The starting design was a 116-residue nanobody (VHH) modelled against a DUF4176 domain-containing protein from Coriobacteriales, of which the target sequence may be a single domain. Residues are numbered sequentially along each chain, not by an antibody numbering scheme.

Target sequence: MITNLDWLPVGSVVGLEGGERPVMIAGVMVTDGETSQLWDYLGYPYPEGRQQAGDFFFNKPQINEIYHVGFMNSTACAFQAYVEDKTPEFEEDKAKHKGAK

Starting nanobody: QVQLQESGGGLVQAGGSLRLSCVASGRSISNYAVVWFRQAPGKERKFVAAIYGRGTLYAESVKGRFTISRDNAKNTVHLQMNSLKPEDTAVYYCHSVLYEDGDDYWGKGTQVTVSS

All structures and binding effects described here came from computation, not from measurement.

The nanobody sat against a helical stretch of the target running from Ser74 to Lys86, and also reached two loop residues, Asp6 and Met72. From CDR1, the binder's Ala33 rested on target Cys77 and Ala78, and its Val35 on Ser74. From CDR2, Tyr52 lay against target Met72, Cys77 and Gln80, Leu57 touched Met72, and Arg54 formed salt bridges with Asp6 and Glu84. From CDR3, Val97 met target Ala78, Tyr99 covered Ala78, Phe79 and Tyr82, and Glu100 leaned on Tyr82 while pairing with Lys86. Every swap below was made in the binder, on the best design so far.

The first mutant combined p.Tyr52Arg and p.Tyr99Asp, replacing the tyrosine on target Met72, Cys77 and Gln80 and the one on Ala78, Phe79 and Tyr82. The pair was expected to lower affinity for the target, and the mutant could not be placed with confidence. Putting charges where two rings had covered largely nonpolar surface was probably costly, though the cost could not be divided between them.

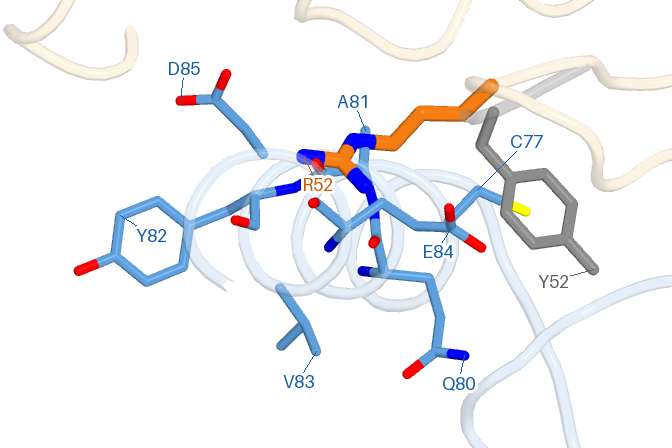
The p.Tyr52Arg swap laid onto the earlier pose near target Cys77, Gln80 and Glu84, with the old side chain in gray, the new one in orange and target residues in blue. The close-ups each come from a single predicted structure, whose polar contacts are dashed; the text follows the consensus of the predictions, so the two can differ.

The swap p.Leu98Asn changed a CDR3 residue that had no steady hold on the target. This form was predicted to perform on a par with the best design so far, and it was not carried forward. Asn98 found no partner either. The salt bridge from binder Glu100 to target Lys86 disappeared, which suggested that this pairing contributed little.

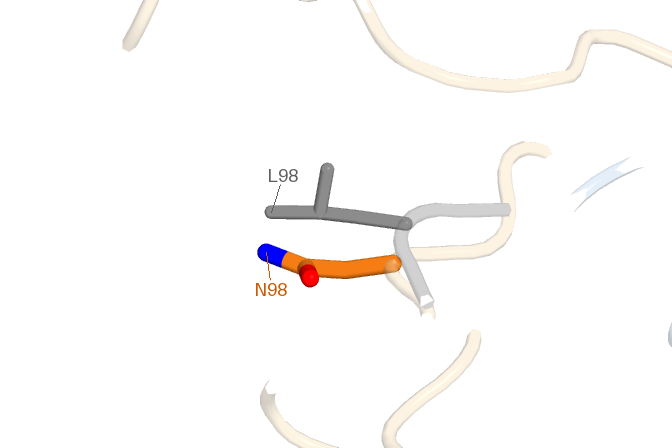
The p.Leu98Asn swap, with no target residue near enough to be drawn.

Next, p.Val97Phe enlarged the CDR3 side chain that rested on target Ala78. The modelled grip on the target loosened, and no reliable pose emerged. Alanine protrudes very little from a helix, so a residue touching it is already close to the backbone, and there may have been no room for a phenyl ring.

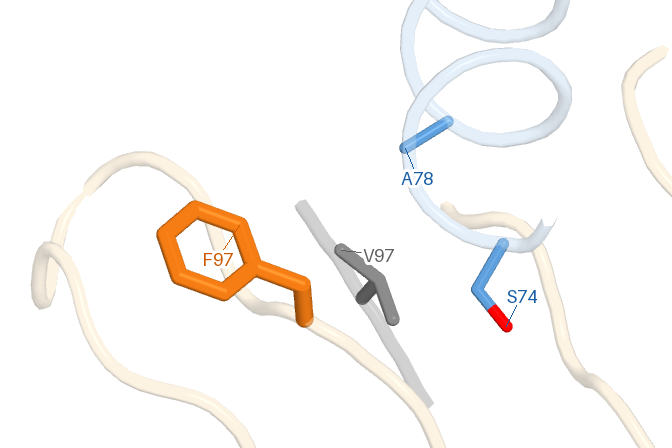
The p.Val97Phe swap laid onto the earlier pose beside target Ser74 and Ala78.

Another mutant joined p.Gly55Lys, at a CDR2 position without a stable target contact, to p.Val97Gly, at the valine on target Ala78. Predicted binding deteriorated versus the best design so far, and the pose was uncertain. Glycine at 97 would remove that packing and make CDR3 more flexible, a plausible cause, but the lysine's own effect could not be read from this pair.

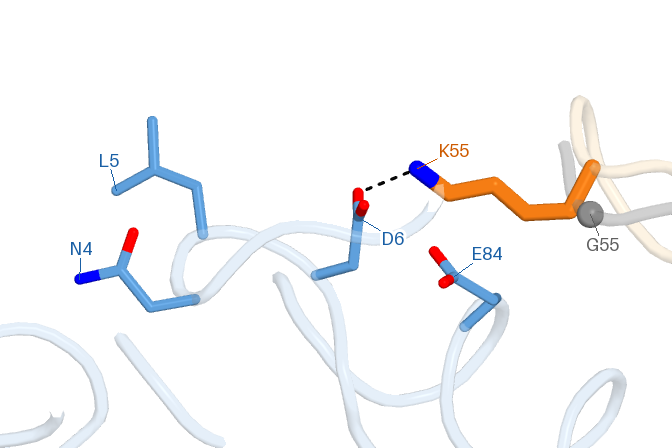
The p.Gly55Lys swap near target Asn4, Leu5, Asp6 and Glu84.

The swaps p.Ala33Ile and p.Tyr58Val were made together. Ala33 had sat on target Cys77 and Ala78, while Tyr58 in CDR2 had no consistent contact. The combination was expected to reduce affinity, and it yielded no trustworthy pose. A branched isoleucine may have crowded the helix where a methyl group had fitted, although a contribution from position 58 could not be excluded.

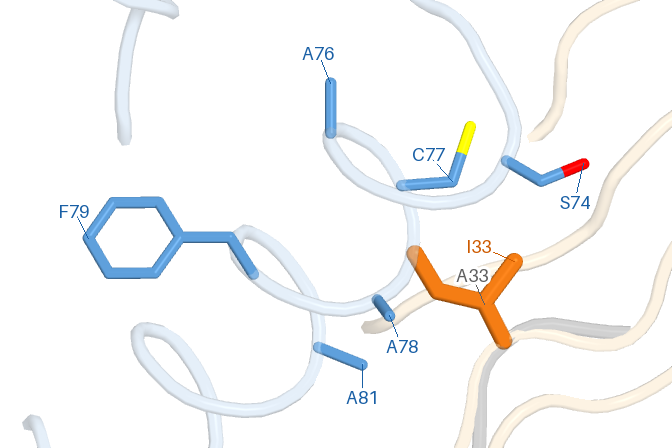
The p.Ala33Ile swap laid onto the earlier pose, facing target Ser74, Cys77, Ala78 and Ala81.

A single swap, p.Tyr58Met, then replaced the same noncontacting tyrosine. Against the target, this form was computed to do about as well as the best design so far, which stayed in place. The ring at 58 therefore seemed dispensable, but the mutant's pose was too uncertain to say what the methionine did.

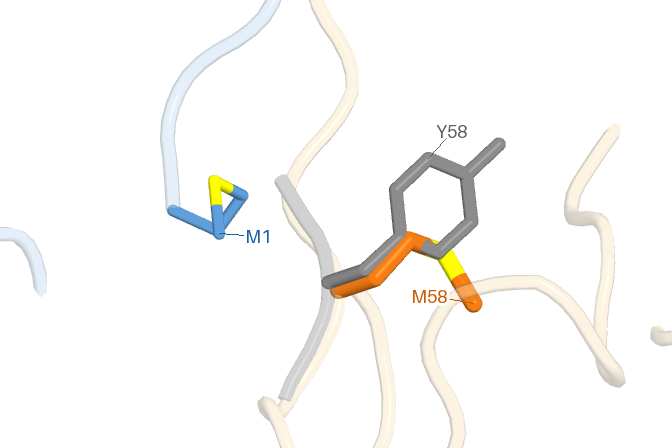
The p.Tyr58Met swap near target Met1.

The next mutant carried p.Ala33Val and p.Tyr52Asp, altering two residues that shared target Cys77. Ala33 had also touched Ala78, and Tyr52 had also touched Met72 and Gln80. Its predicted grip weakened, and it settled into no convincing pose. Valine added bulk against the helix, while aspartate traded a broad ring for a short, charged group that is costly to bury. Either could have been responsible.

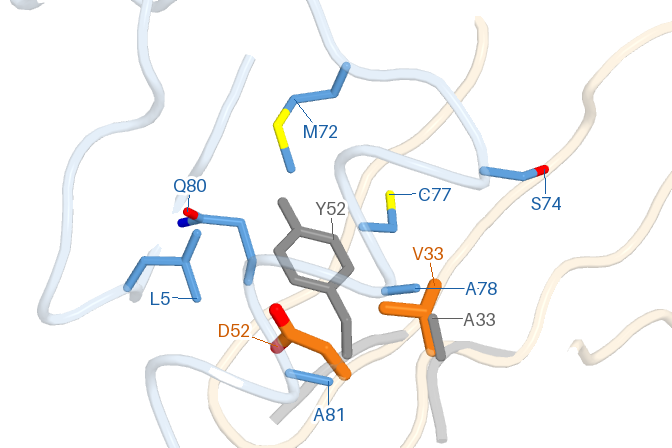
The p.Tyr52Asp and p.Ala33Val swaps laid onto the earlier pose, with target Met72, Cys77, Ala78 and Gln80.

Then p.Tyr32Trp, at a CDR1 residue with no regular target partner, was paired with p.Tyr99Arg, at the ring over target Ala78, Phe79 and Tyr82. Computed binding fell below that of the best design so far, with no dependable pose. Losing the aromatic packing at 99 was the likelier explanation, though this mutant did not separate it from the tryptophan.

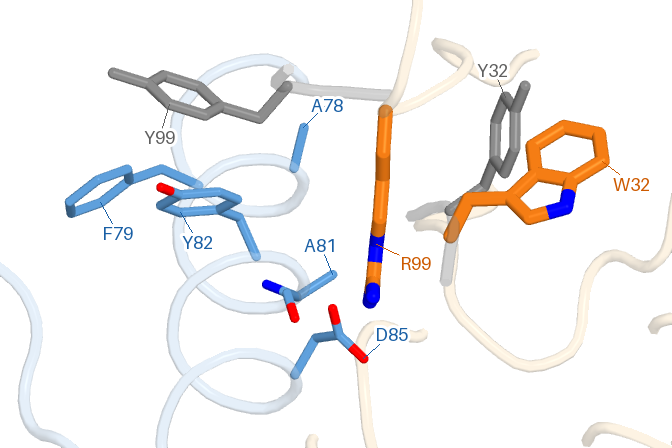
The p.Tyr99Arg and p.Tyr32Trp swaps laid onto the earlier pose, with target Ala78, Phe79, Tyr82 and Asp85.

With p.Tyr52His, a smaller, more polar ring replaced the tyrosine on target Met72, Cys77 and Gln80. The swap was expected to leave affinity roughly intact, and it was not adopted. The nanobody docked differently, however, with His52 against target Ala81, Tyr82 and Asp85 and hydrogen-bonded to Asp85. New contacts may have made up for the old ones, so the tie did not show that histidine could fill the tyrosine's original place.

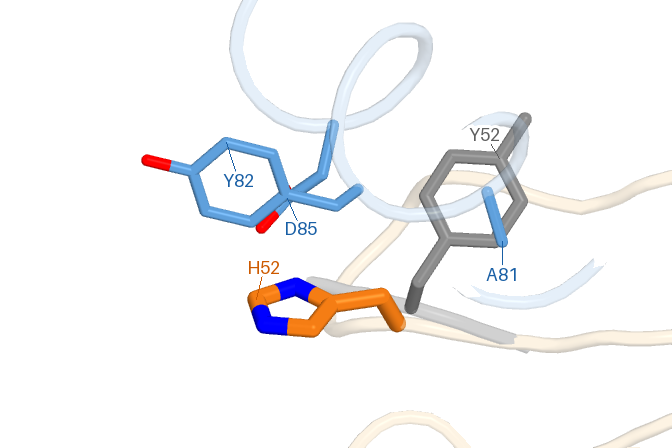
The p.Tyr52His swap with the old binder laid onto the new pose, beside target Ala81, Tyr82 and Asp85.

The swap p.Tyr99Arg was also tried alone, again replacing the ring on target Ala78, Phe79 and Tyr82. This form was predicted to perform worse than the best design so far, and its placement was unreliable. The change at 99 was thus sufficient for a loss. Since both mutants with arginine here and the one with aspartate had declined, the patch appeared to prefer an aromatic partner to a charge of either sign.

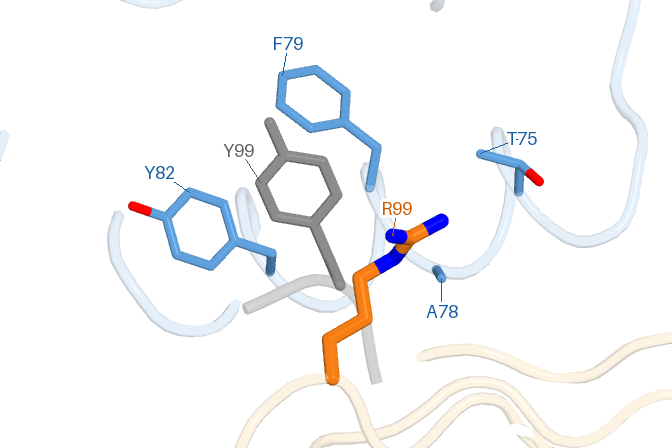
The p.Tyr99Arg swap laid onto the earlier pose, with target Thr75, Ala78, Phe79 and Tyr82.

A further mutant combined p.Tyr32Arg with p.Glu100Phe. Tyr32 had no lasting contact, whereas Glu100 lay on target Tyr82 and paired with Lys86. The modelled grip slackened, and the pose was doubtful. Phenylalanine could not form the salt bridge, but that bridge had already vanished in p.Leu98Asn at no evident cost. Added bulk at 100 or the arginine at 32 may have mattered more.

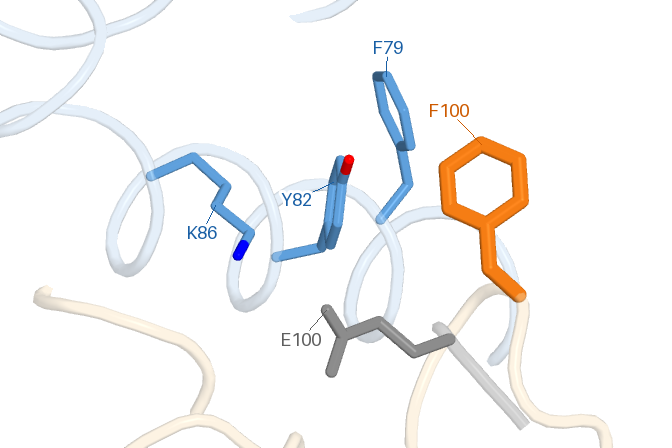
The p.Glu100Phe swap near target Phe79, Tyr82 and Lys86.

In CDR2, p.Arg54Tyr replaced the arginine that bridged target Asp6 and Glu84. Predicted binding worsened relative to the best design so far, and no pose could be trusted. The swap took away the binder's only positive charge paired with these two acids and put a rigid ring in its place, and either change might explain the decline.

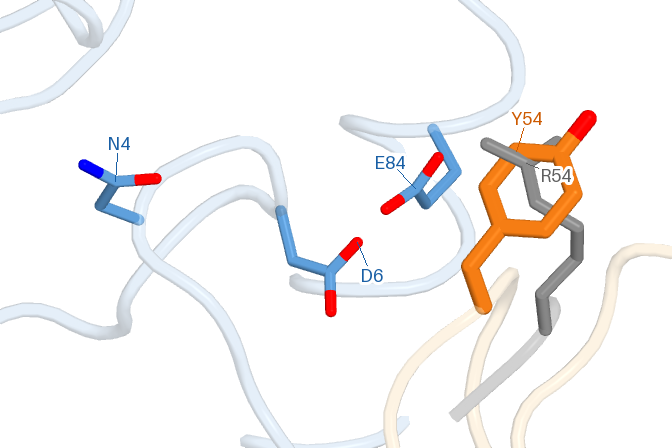
The p.Arg54Tyr swap near target Asn4, Asp6 and Glu84.

The swaps p.Asn31Met and p.Glu100Trp came next. Asn31 in CDR1 had only grazed target Ala81 and Asp85, and Glu100 had its contacts with Tyr82 and Lys86. Together they were expected to lower affinity, and the docking was inconclusive. Both put greasier side chains beside a charged part of the helix, which may have suited it poorly. As with phenylalanine, the large ring at 100 was not tested by itself.

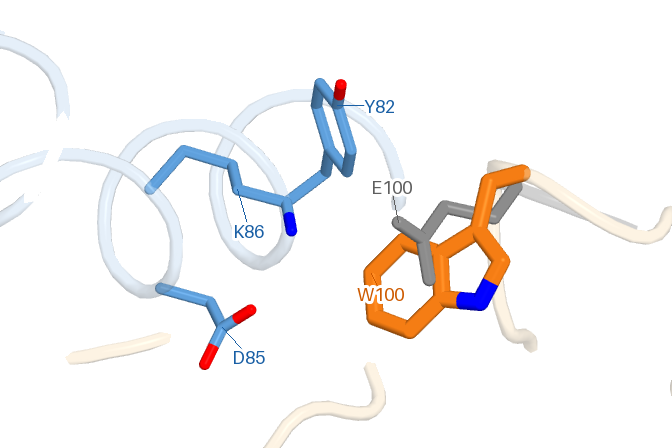
The p.Glu100Trp swap near target Tyr82, Asp85 and Lys86.

The single swap p.Ala33Trp put the largest side chain where a methyl group had met target Cys77 and Ala78. This form was computed to fare worse than the best design so far, and it lacked a credible pose. With no second swap involved, it supported the inference from the isoleucine and valine mutants that position 33 had little space to spare.

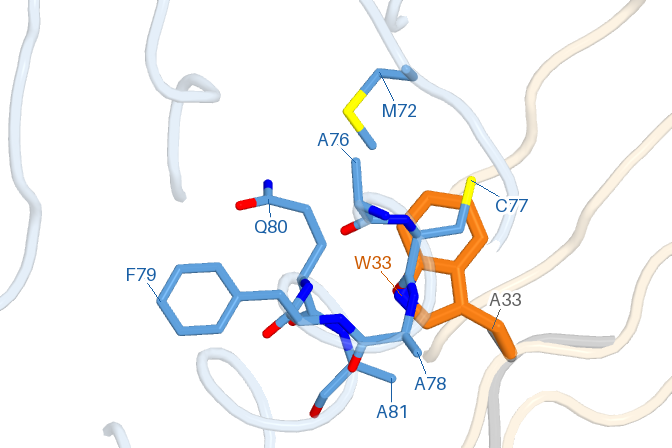
The p.Ala33Trp swap laid onto the earlier pose, with target Met72, Cys77, Ala78 and Ala81.

The next mutant changed two adjacent CDR2 residues, p.Gly55Arg and p.Thr56Met, neither of which had been in steady contact with the target. Its predicted grip tightened greatly, and it became the best design so far, with both swaps carried forward. Arg55 lay against target Ile2 and formed a salt bridge with Asp6, while Met56 stayed without a stable partner. A long, positive side chain reaching the target's N-terminal region was the likeliest source of the gain, although the two swaps were not separated. The earlier lysine at 55 had come with p.Val97Gly, which may have masked any benefit.

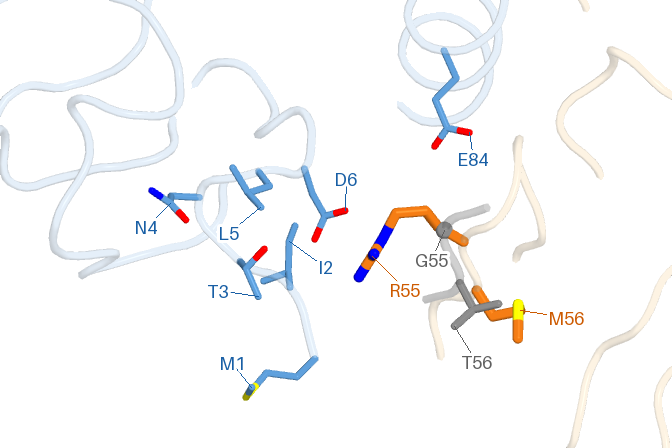
The p.Gly55Arg and p.Thr56Met swaps beside the target's N-terminal residues, including Ile2 and Asp6, and Glu84.

On this background, p.Arg54Trp replaced an arginine that now had a salt bridge to target Asp6 and a backbone hydrogen bond to Glu84. Modelled binding deteriorated versus the best design so far. Trp54 kept the backbone bond and lay against Glu84, but lost the salt bridge. Like tyrosine before it, a bulky ring seemed a poor substitute for arginine beside these acidic groups.

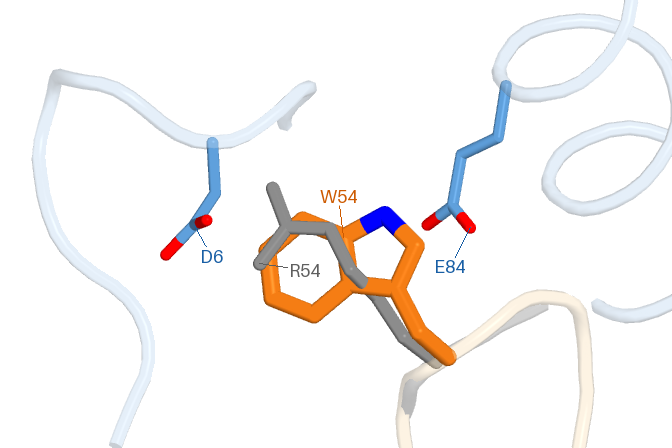
The p.Arg54Trp swap with target Asp6 and Glu84.

The swap p.Arg54Ser replaced the same arginine, with its links to target Asp6 and Glu84, by a short polar residue. It was expected to raise affinity, and this mutant became the best design so far. Ser54 retained the backbone hydrogen bond and added another hydrogen bond to Glu84. With binder Arg55 available to pair with Asp6, a second arginine was apparently unnecessary, and a small hydroxyl suited Glu84. This also suggested that tryptophan had suffered from its bulk or nonpolar character more than from the missing charge.

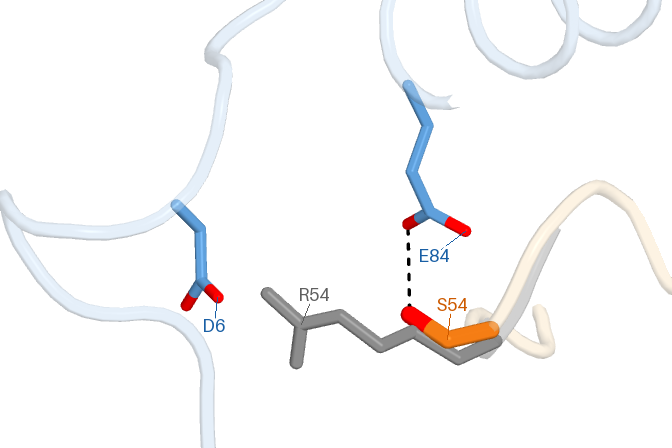
The p.Arg54Ser swap with target Asp6 and Glu84.

Then p.Tyr52Trp and p.Ser54Asp were combined, changing the ring on target Met72, Cys77 and Gln80 and the serine bonded to Glu84. This form was predicted to perform far worse than the best design so far. Trp52 kept the tyrosine's partners and reached Ala81 as well, but Asp54 lost both hydrogen bonds and only brushed Glu84. Repulsion between the aspartate and the target's acids was the most plausible cause, though the larger ring at 52 could have contributed.

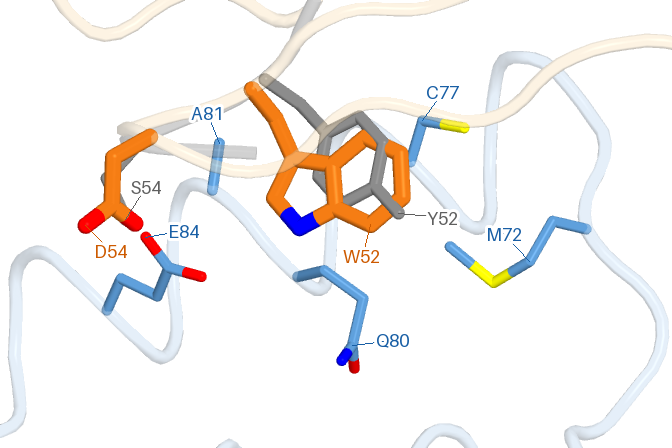
The p.Tyr52Trp and p.Ser54Asp swaps with target Met72, Cys77, Gln80, Ala81 and Glu84.

The swap p.Arg55Lys exchanged the arginine that now both rested on target Asp6 and formed a salt bridge with it. The computed grip neither tightened nor loosened appreciably, and arginine was retained. Lys55 reproduced both interactions, which suggested that the position needed a positive charge on a long side chain more than arginine specifically.

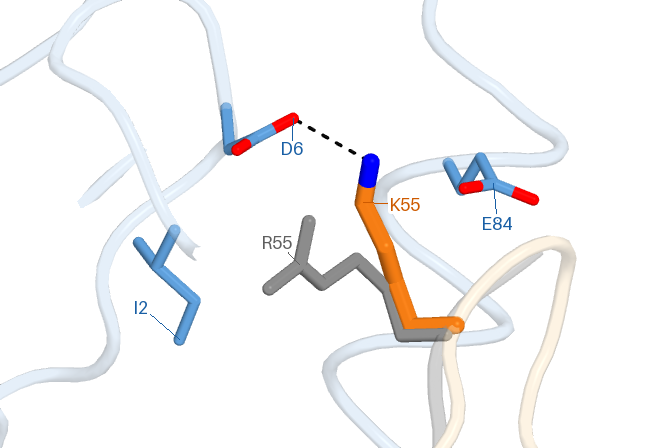
The p.Arg55Lys swap with target Ile2, Asp6 and Glu84.

The best design overall carried p.Arg54Ser, p.Gly55Arg and p.Thr56Met, all in CDR2. It was predicted to bind far better than the starting nanobody, and its interface was modelled with confidence. The original packing on the helix and Met72 remained, and binder His95 made a hydrogen bond to target Ser74. Binder Glu100 still lay on Tyr82, but it had no salt bridge to Lys86 and sat near the like-charged Asp85.

Final nanobody: QVQLQESGGGLVQAGGSLRLSCVASGRSISNYAVVWFRQAPGKERKFVAAIYGSRMLYAESVKGRFTISRDNAKNTVHLQMNSLKPEDTAVYYCHSVLYEDGDDYWGKGTQVTVSS

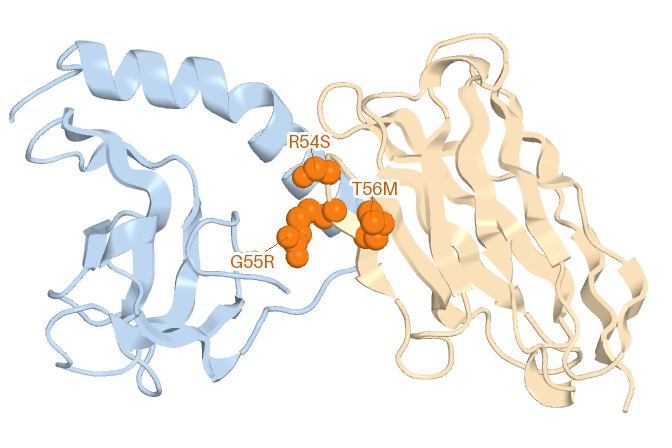
The whole final complex, with the target in pale blue, the binder in pale orange and the side chains that differ from the start as orange spheres.

Taken together, the predictions favored a binder that fitted closely on the target's helix and met the neighboring acids with complementary groups. On the helix, they favored a small alanine at binder position 33 against Cys77 and Ala78, a compact valine at 97 against Ala78, and tyrosine at 99 over Ala78, Phe79 and Tyr82. Tyrosine at 52 held the patch formed by Met72, Cys77 and Gln80, and histidine matched it only in a different pose. Binder Val35, Leu57 and His95 also contributed contacts but were never varied. At the acidic edge, the predictions favored arginine or lysine at 55 for target Asp6 and, with that charge in place, a small hydrogen-bond donor such as serine at 54 for Glu84. Met56 was part of the best design, but its own value remained unknown.

The clearest things to avoid, according to the predictions, were large rings at 33, 54 and 97 and arginine at 99. Evidence from paired swaps alone also argued against branched residues at 33, a charge at 52, aspartate at 54 or 99, glycine at 97 and bulky aromatics at 100.